The target is a blue (type 1) copper domain-containing protein, and the binder is a 120-residue nanobody.

Target sequence: MRRRDFLASVGGTAVAVSVAGCSSSGGTGTSENEYDIGMSTSAFRPAEFAVAPGTTVVWRNTSGTAHTVTAYDDQIPDSADFFASGDFDSTEAASDAWLQNRGGAIEGGATYEHTFTVPGTYEYFCVPHEGAGMVGTIEVTENATRTPKDPGTDTDGTAIGTE

Starting nanobody: QVQLQESGGGLVQPGGSLRLSCAASGSIFSIFLMGWYRQTPGNQRELVATIRVSGIKKYADSLKGRFTISRENAENTVYLQMNSLKPEDTAIYYCKYIYTDRSGTLYDYWGQGTQVTVSS

Co-folded model of the target and the binder:
């Protein structure tokens, strides 16, 4: 019954995918998508993003200004995991951390990622720029295809209302 | 320059209510936090309540639900509803705003204070 051993190997080889690690760290990649949502000076781009359950969403700070990605803990599905850059357990903890020490900062060029498993609507924001309208939405639905990123589009979505 | 305008203080009988307001005007990129502090002579300012733009509120434990902080969506205005006032609540009440610039740098601003006097 070597087939079973093979399957286990394959399972481990799929893990070889260390590949999986490689893919996710995919920095060598050419065709691989390096981020899904850009963070401009004061906006998530796109502000609304749709994915299927099990998708890892990658944010990249495309600006020179530090940002955060922070869920509203009362605005995500009840069974969903909370998420915040810097690994805080609540919206309050993440906000306090920025106030004290810029906790959760995603510096220019850096990334943050989260895997969405529970279907539903997820509201999130940038802690320092919430007052400027830097908010976003992830829709997790079984019919979704990943929304194309468009960090170069300057129309709409900024609280400043310019462009 | 950011300007803070406080109103609503004054003299009130024990058990009465007051509503403080504080509005920010001037060149503001992003508000981070709004709040109220109070000070009695010879003491440091103490927290009364804060509200983040996210809606997260904090209160001093000693106030036990007598005070409610809220904000106005359109006007960068913070309110403090003070109910069941006691003589111990007599103090100068200061509003505080923390705002950010485009870089995320925080700036603290204090109002001039408004006197609240609770006496029988």
């Amino acid at each position: 019954m070597r087939r079973r051993d093979f399957l286990a190997s394959v399972g481990g080889t799929a893990v070889a995918v260390s590949v999986a690690g490689c893919s996710s760290s995919g920095g060598t990649g050419t065709s691989e998508n390096e981020y899904d949502i850009g963070m401009s000076t004061s906006a998530f781009r796109p502000a609304e993003f749709a994915v299927a359950p099990g998708t890892t969403v990658v944010w990249r700070n495309t600006s020179g200004t530090a940002h955060t990605v922070t869920a509203y803990d009362d605005q995500i599905p009840d069974s969903a995991d909370f998420f915040a850059s810097g690994d805080f357990d609540s919206t309050e903890a993440a906000s306090d951390a920025w106030l004290q020490n810029r906790g959760g900062a995603i510096e220019g060029g850096a990334t943050y990622e989260h895997t969405f498993t529970v279907p539903g609507t997820y509201e999130y924001f940038c802690v320092p720029h919430e007052g400027a309208g830097m908010v976003g939405t992830i829709e997790v639905t079984e019919n979704a295809t990943r929304t194309p990123k468009d960090p170069g589009t300057d129309t709409d979505g900024t609280a400043i209302g310019t462009e | 320059q950011v300007q803070l305008q406080e109103s609503g203080g004054g003299l009130v009988q024990p058990g009465g209510s007051l509503r403080l307001s504080c509005a920010a005007s001037g060149s503001i990129f992003s508000i981070f936090l709004m709040g109220w502090y109070r000070q009695t002579p010879g003491n440091q300012r103490e927290l009364v309540a804060t509200i983040r733009v996210s809606g997260i509120k904090k209160y001093a434990d000693s106030l036990k639900g007598r005070f409610t902080i809220s904000r106005e969506n359109a006007e960068n205005t913070v309110y403090l509803q003070m109910n069941s006032l006691k003589p111990e609540d007599t103090a100068i009440y200061y509003c505080k705003y923390i705002y950010t610039d485009r870089s995320g740098t925080l700036y603290d601003y204090w109002g001039q204070g408004t006197q609240v006097t609770v006496s029988s």

The site on the target centres on a helix spanning Thr91 to Leu99 and a neighbouring stretch from Val127 to Ala132. Residues are numbered sequentially along each chain, not by an antibody scheme. Nothing here is measured in a lab: the structures are predicted, and each effect is judged by computation.

## Step 1: Ser30→Glu, Phe32→Leu, Ile56→Phe

From what the model says, combining Ser30→Glu, Phe32→Leu and Ile56→Phe likely diminishes binding. In the starting CDR1, Ser30 hydrogen-bonds to the target backbone at Pro128, Gly131 and Ala132, and Phe32 rests against target Trp98, Leu99 and Val127. Ile56 in CDR2 meets target Thr91 and Glu92. The variant cannot be placed reliably, and no single swap can be blamed. The starting design remains the current lead.

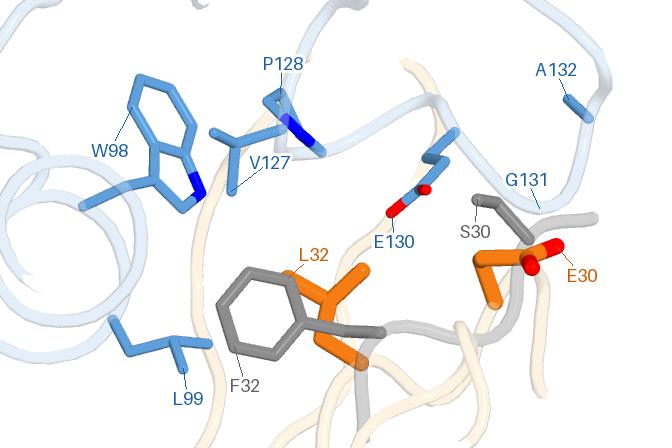
Ser30→Glu and Phe32→Leu near target Trp98, Leu99, Pro128 and Gly131, with old side chains gray, new ones orange and target residues blue. Dashes in these pictures mark polar contacts in a single prediction; the discussion ignores those that don't recur across predictions.

## Step 2: Val53→Leu

Swapping in Val53→Leu is expected to leave the nanobody a weaker binder. Val53 in CDR2 sits against target Glu130 and Gly131, and with leucine the model finds no dependable arrangement. A longer side chain may not fit so close to the target backbone. Valine stays.

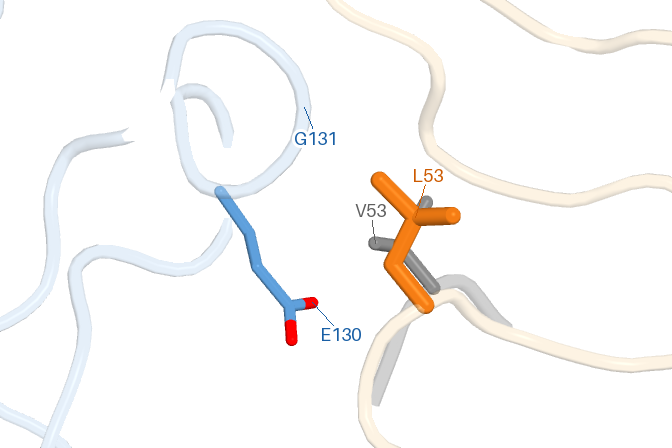
Val53→Leu beside target Glu130 and Gly131.

## Step 3: Ser54→Asp

Variant Ser54→Asp, modelled against the target, shows a large loss in affinity. Ser54 in CDR2 makes a backbone hydrogen bond to target Glu130. The variant's position is uncertain, but repulsion between aspartate and that glutamate is a reasonable inference. The swap is dropped.

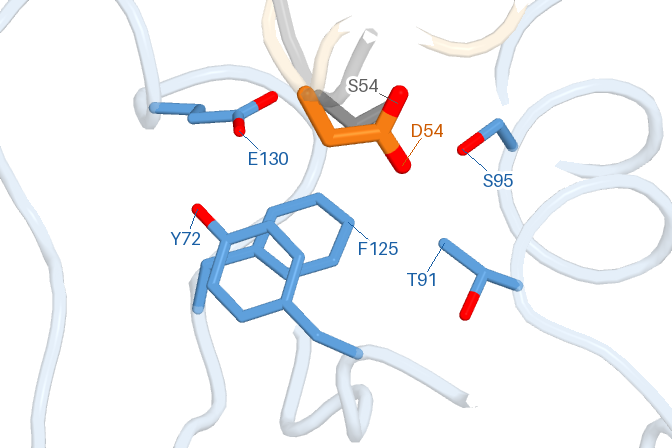
Ser54→Asp laid onto the earlier pose, near target Tyr72, Phe125 and Glu130.

## Step 4: Leu106→Trp

Per the model, Leu106→Trp probably impairs recognition of the target severely. Leu106 in CDR3 leans on target Leu99, while the tryptophan variant yields no trustworthy complex. The bulky indole may be too much for this space. The current lead is unchanged.

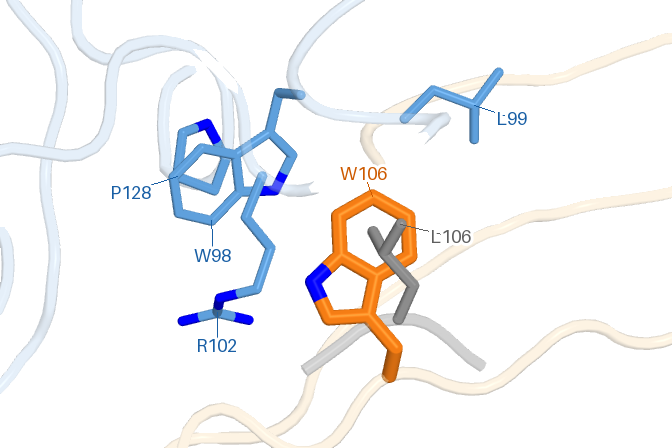
Leu106→Trp laid onto the earlier pose, near target Trp98, Leu99, Arg102 and Pro128.

## Step 5: Phe32→Ile

The modelled interface after Phe32→Ile is plausibly more stable. Phenylalanine contacts target Trp98, Leu99 and Val127; isoleucine keeps Leu99 and trades the others for Pro128. Binder Leu33 also settles against target Leu99.

Some polar links go: binder Lys58's salt bridge to target Glu92, and the hydrogen bonds from binder Thr100 and Arg102 to target Pro128 and His129, respectively. A compact, branched side chain may suit this hydrophobic patch well enough to outweigh them. This variant becomes the current lead.

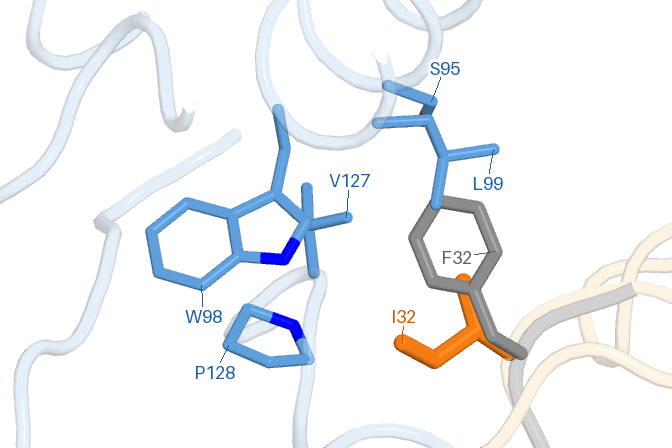
Phe32→Ile among target Trp98, Leu99, Val127 and Pro128.

## Step 6: Gly104→Ala

With Gly104→Ala in place, the binder is predicted to underperform the current lead. Gly104 in CDR3 only grazes target Thr65, whereas alanine lies against target Trp98 and Pro128. Binder Thr100 regains its hydrogen bond, among other additions, but binder Ser30 loses its packing against target Ala132 and binder Ser54 its bond to target Glu130. The methyl group may shift the binder at the expense of more useful contacts. Glycine stays.

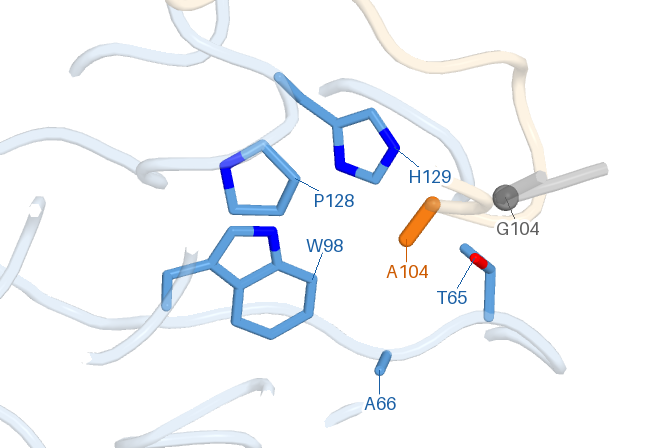
Gly104→Ala near target Thr65, Trp98 and Pro128.

## Step 7: Arg102→Ile

By the model's account, Arg102→Ile likely diminishes binding. In CDR3, arginine just brushes target Thr41 and Thr65, while isoleucine packs against Thr41. Binder Lys58 recovers its salt bridge to target Glu92, and binder Ser103 gains a backbone hydrogen bond to target Thr65. These gains do not explain the decline, and the swap is set aside.

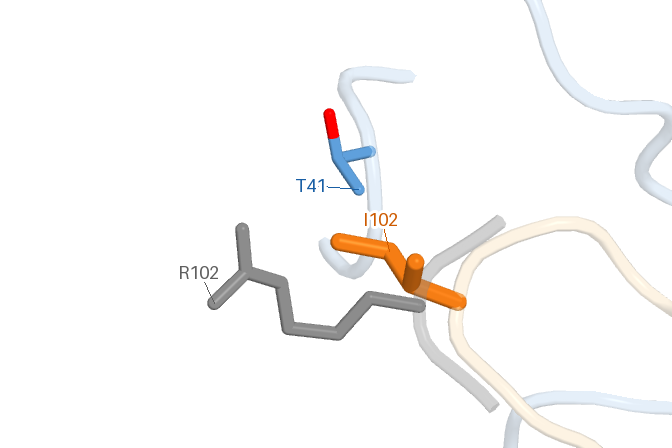
Arg102→Ile beside target Thr41.

## Step 8: Ile31→Thr, Leu33→Ile, Val53→Leu

Swapping in Ile31→Thr, Leu33→Ile and Val53→Leu is expected to give a much weaker binder. In the current lead, Ile31 skims target Gly131, Leu33 meets target Leu99, and Val53 meets target Glu130 and Gly131. The variant has no reliable placement. Val53→Leu is a suspect after step 2, though the CDR1 swaps may contribute. None is kept.

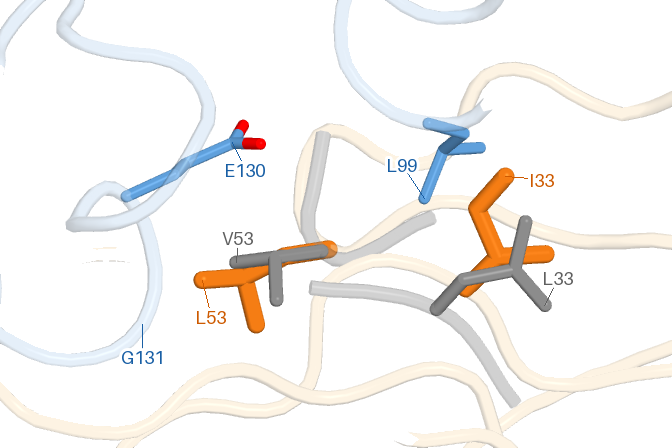
Val53→Leu and Leu33→Ile with target Leu99, Glu130 and Gly131.

## Step 9: Leu33→Met

Variant Leu33→Met shows essentially no change in computed affinity. Leucine touches target Leu99, while methionine holds no consistent contact with the target. That suggests this CDR1 contact contributes little. The current lead keeps leucine.

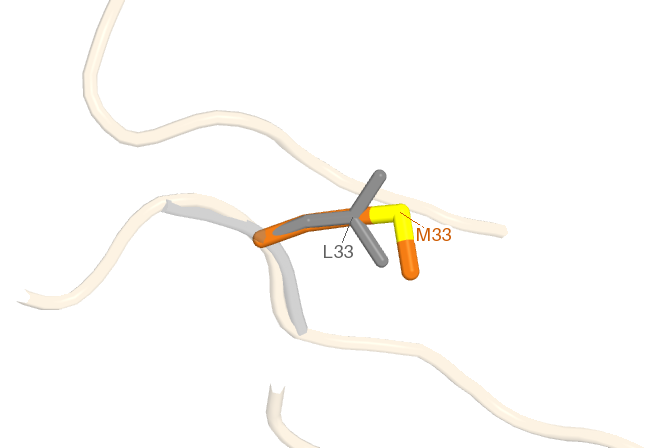
Leu33→Met, with the old binder laid onto the new pose.

## Step 10: Val53→Tyr

Per the model, Val53→Tyr probably impairs recognition badly. Tyrosine still lies against target Glu130 and Gly131, and the binder gains polar links to target Glu92 and Thr65. However, binder Ser30 no longer packs against target Ala132, nor binder Leu33 against target Leu99. The large ring may push CDR1 out of position, consistent with limited room at position 53. The swap is dropped.

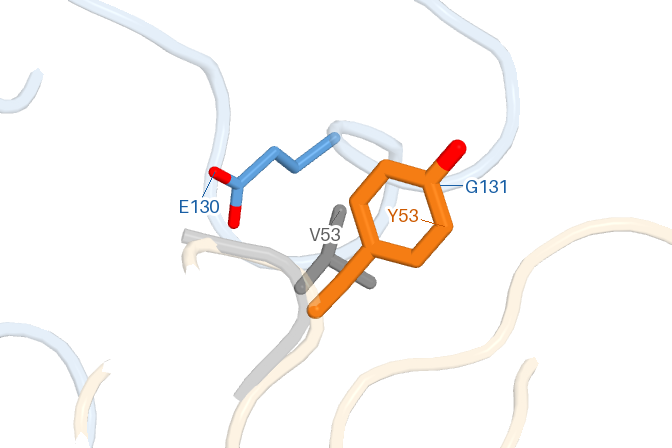
Val53→Tyr beside target Glu130 and Gly131.

## Step 11: Ser30→Pro

The predicted interface after Ser30→Pro is plausibly far less stable. Serine hydrogen-bonds to the target backbone at Pro128, Gly131 and Ala132, and the model cannot settle on a complex for proline. With neither a hydroxyl nor a backbone NH to donate, proline presumably breaks this network, and it may also distort CDR1. Serine stays.

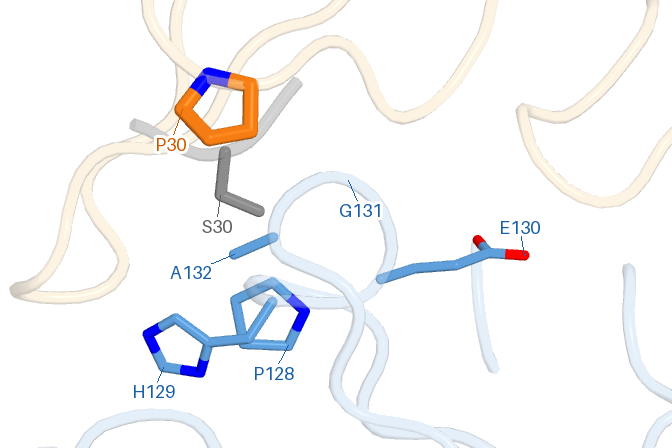
Ser30→Pro against the target stretch from Pro128 to Ala132.

## Step 12: Arg102→Gly

With Arg102→Gly in place, the modelled binder appears to fall far short of the current lead. Arginine's glancing contacts with target Thr41 and Thr65 hardly explain so large a drop, and the variant's placement is unresolved. Glycine may make CDR3 too flexible. The swap is not kept.

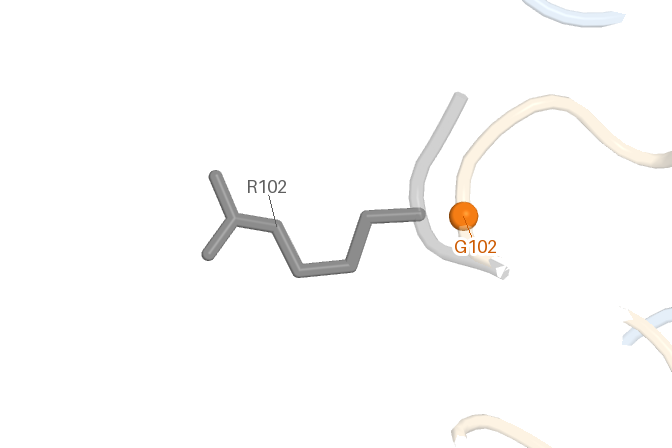
Close-up of Arg102→Gly in the binder.

## Step 13: Arg52→Lys

From what the model says, Arg52→Lys likely enhances binding. At this CDR2 position, both side chains rest on target Ser95 and form a salt bridge with target Asp96, so the contacts do not explain the gain. Perhaps the slimmer lysine presents its charge to the helix more easily. The current lead now carries Phe32→Ile and Arg52→Lys.

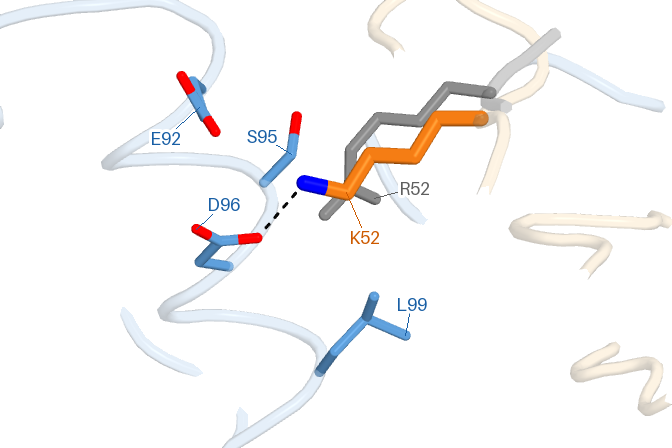
Arg52→Lys facing target Glu92, Ser95, Asp96 and Leu99.

## Step 14: Val53→Leu

Swapping Val53→Leu into this lead is expected to leave a far weaker binder. Leucine keeps valine's contact with target Glu130 but loses Gly131. Binder Ser30 loses its hydrogen bond to target Ala132, and binder Ile32 comes away from target Pro128. New CDR3 contacts with target His129 and Leu99 apparently do not compensate. As with tyrosine, extra bulk seems to unseat CDR1, so valine stays.

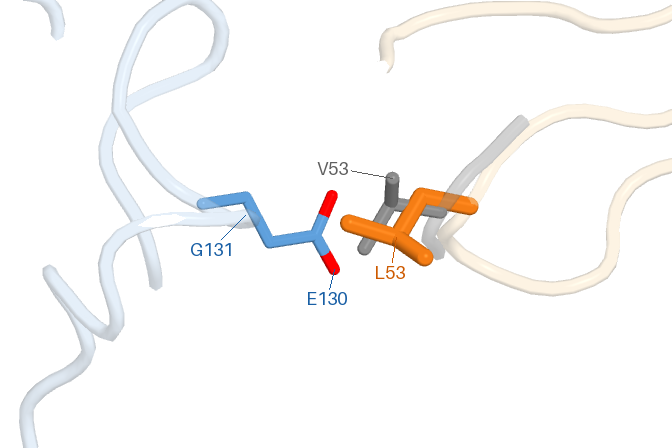
Val53→Leu with target Glu130 and Gly131.

## Step 15: Thr100→Ser

Variant Thr100→Ser shows a predicted loss in affinity. Either residue at this CDR3 position touches target Pro128, but with serine, binder Leu33 loses target Leu99 and binder Val53 loses target Gly131. Threonine's methyl group may steady the loop and the way the binder sits. Threonine is retained.

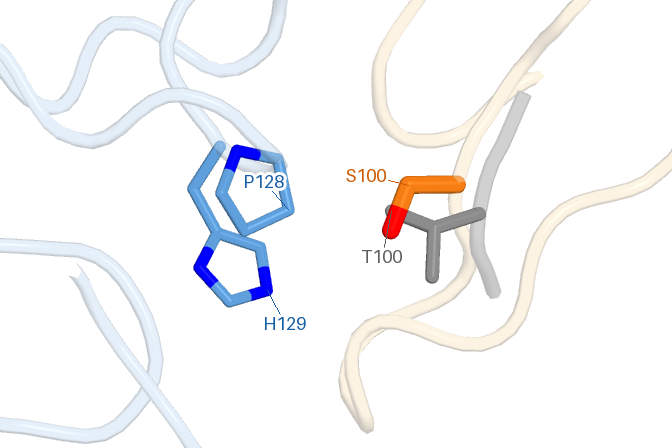
Thr100→Ser beside target Pro128 and His129.

## Step 16: Ile31→Leu, Arg102→Ile, Leu106→Glu

Per the model, combining Ile31→Leu, Arg102→Ile and Leu106→Glu probably enhances recognition of the target. Binder position 31 only skims target Gly131, before and after. Ile102 meets target Thr41, whereas arginine has no persistent contact in the current lead.

The contacts change most at binder position 106. Leucine lightly brushes target Trp98 and Leu99, but glutamate forms salt bridges with target Arg3 and Arg4. It also pairs backbone to backbone with Arg3, hydrogen-bonds to Trp98 and packs against both. This charge match is a plausible contributor, especially as Arg102→Ile alone fares worse in step 7, but no variant isolates it. All three swaps are carried forward.

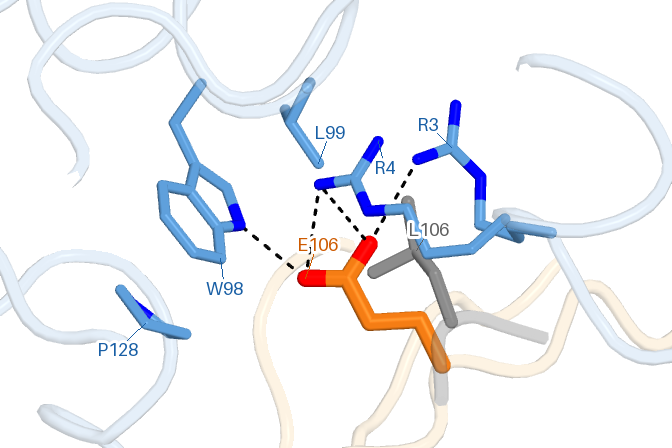
Leu106→Glu among target Arg3, Arg4, Trp98 and Leu99.

## What the target wants

The best design overall comes from step 16 and carries Ile31→Leu, Phe32→Ile, Arg52→Lys, Arg102→Ile and Leu106→Glu. It is predicted to bind far better than the start, and its interface is modelled with confidence.

Final nanobody: QVQLQESGGGLVQPGGSLRLSCAASGSIFSLILMGWYRQTPGNQRELVATIKVSGIKKYADSLKGRFTISRENAENTVYLQMNSLKPEDTAIYYCKYIYTDISGTEYDYWGQGTQVTVSS

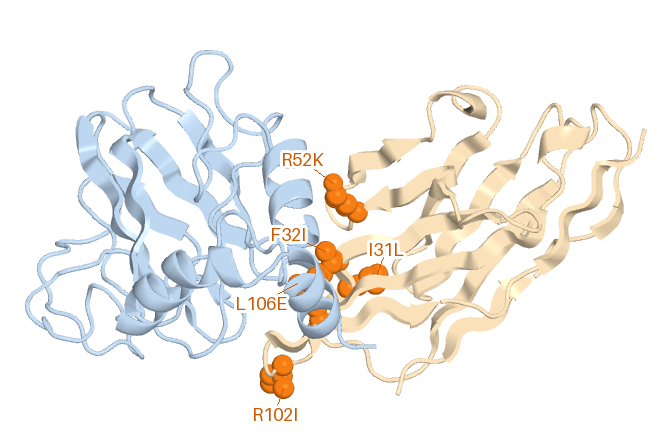
The whole final complex, with the target pale blue, the binder pale orange and side chains that differ from the start as orange spheres.

Along the target's Pro128 to Ala132 stretch, the predictions favor a close fit from small binder residues: a hydrogen-bonding serine at 30, valine at 53, an uncharged serine at 54 and threonine at 100. Against target Leu99 and Pro128, they prefer isoleucine to phenylalanine at binder position 32.

They also favor matched charges. Binder Lys52 and Lys58 pair with target Asp96, while binder Glu106 and Asp108 face the target's arginine-rich N-terminus, although the support for Glu106 comes only from a combined swap.

In the binder, the predictions argue against larger side chains at 53, aspartate at 54, proline at 30, glycine at 102, alanine at 104 and tryptophan at 106. Added contacts alone are a poor guide, since several variants gain them and still lose predicted affinity.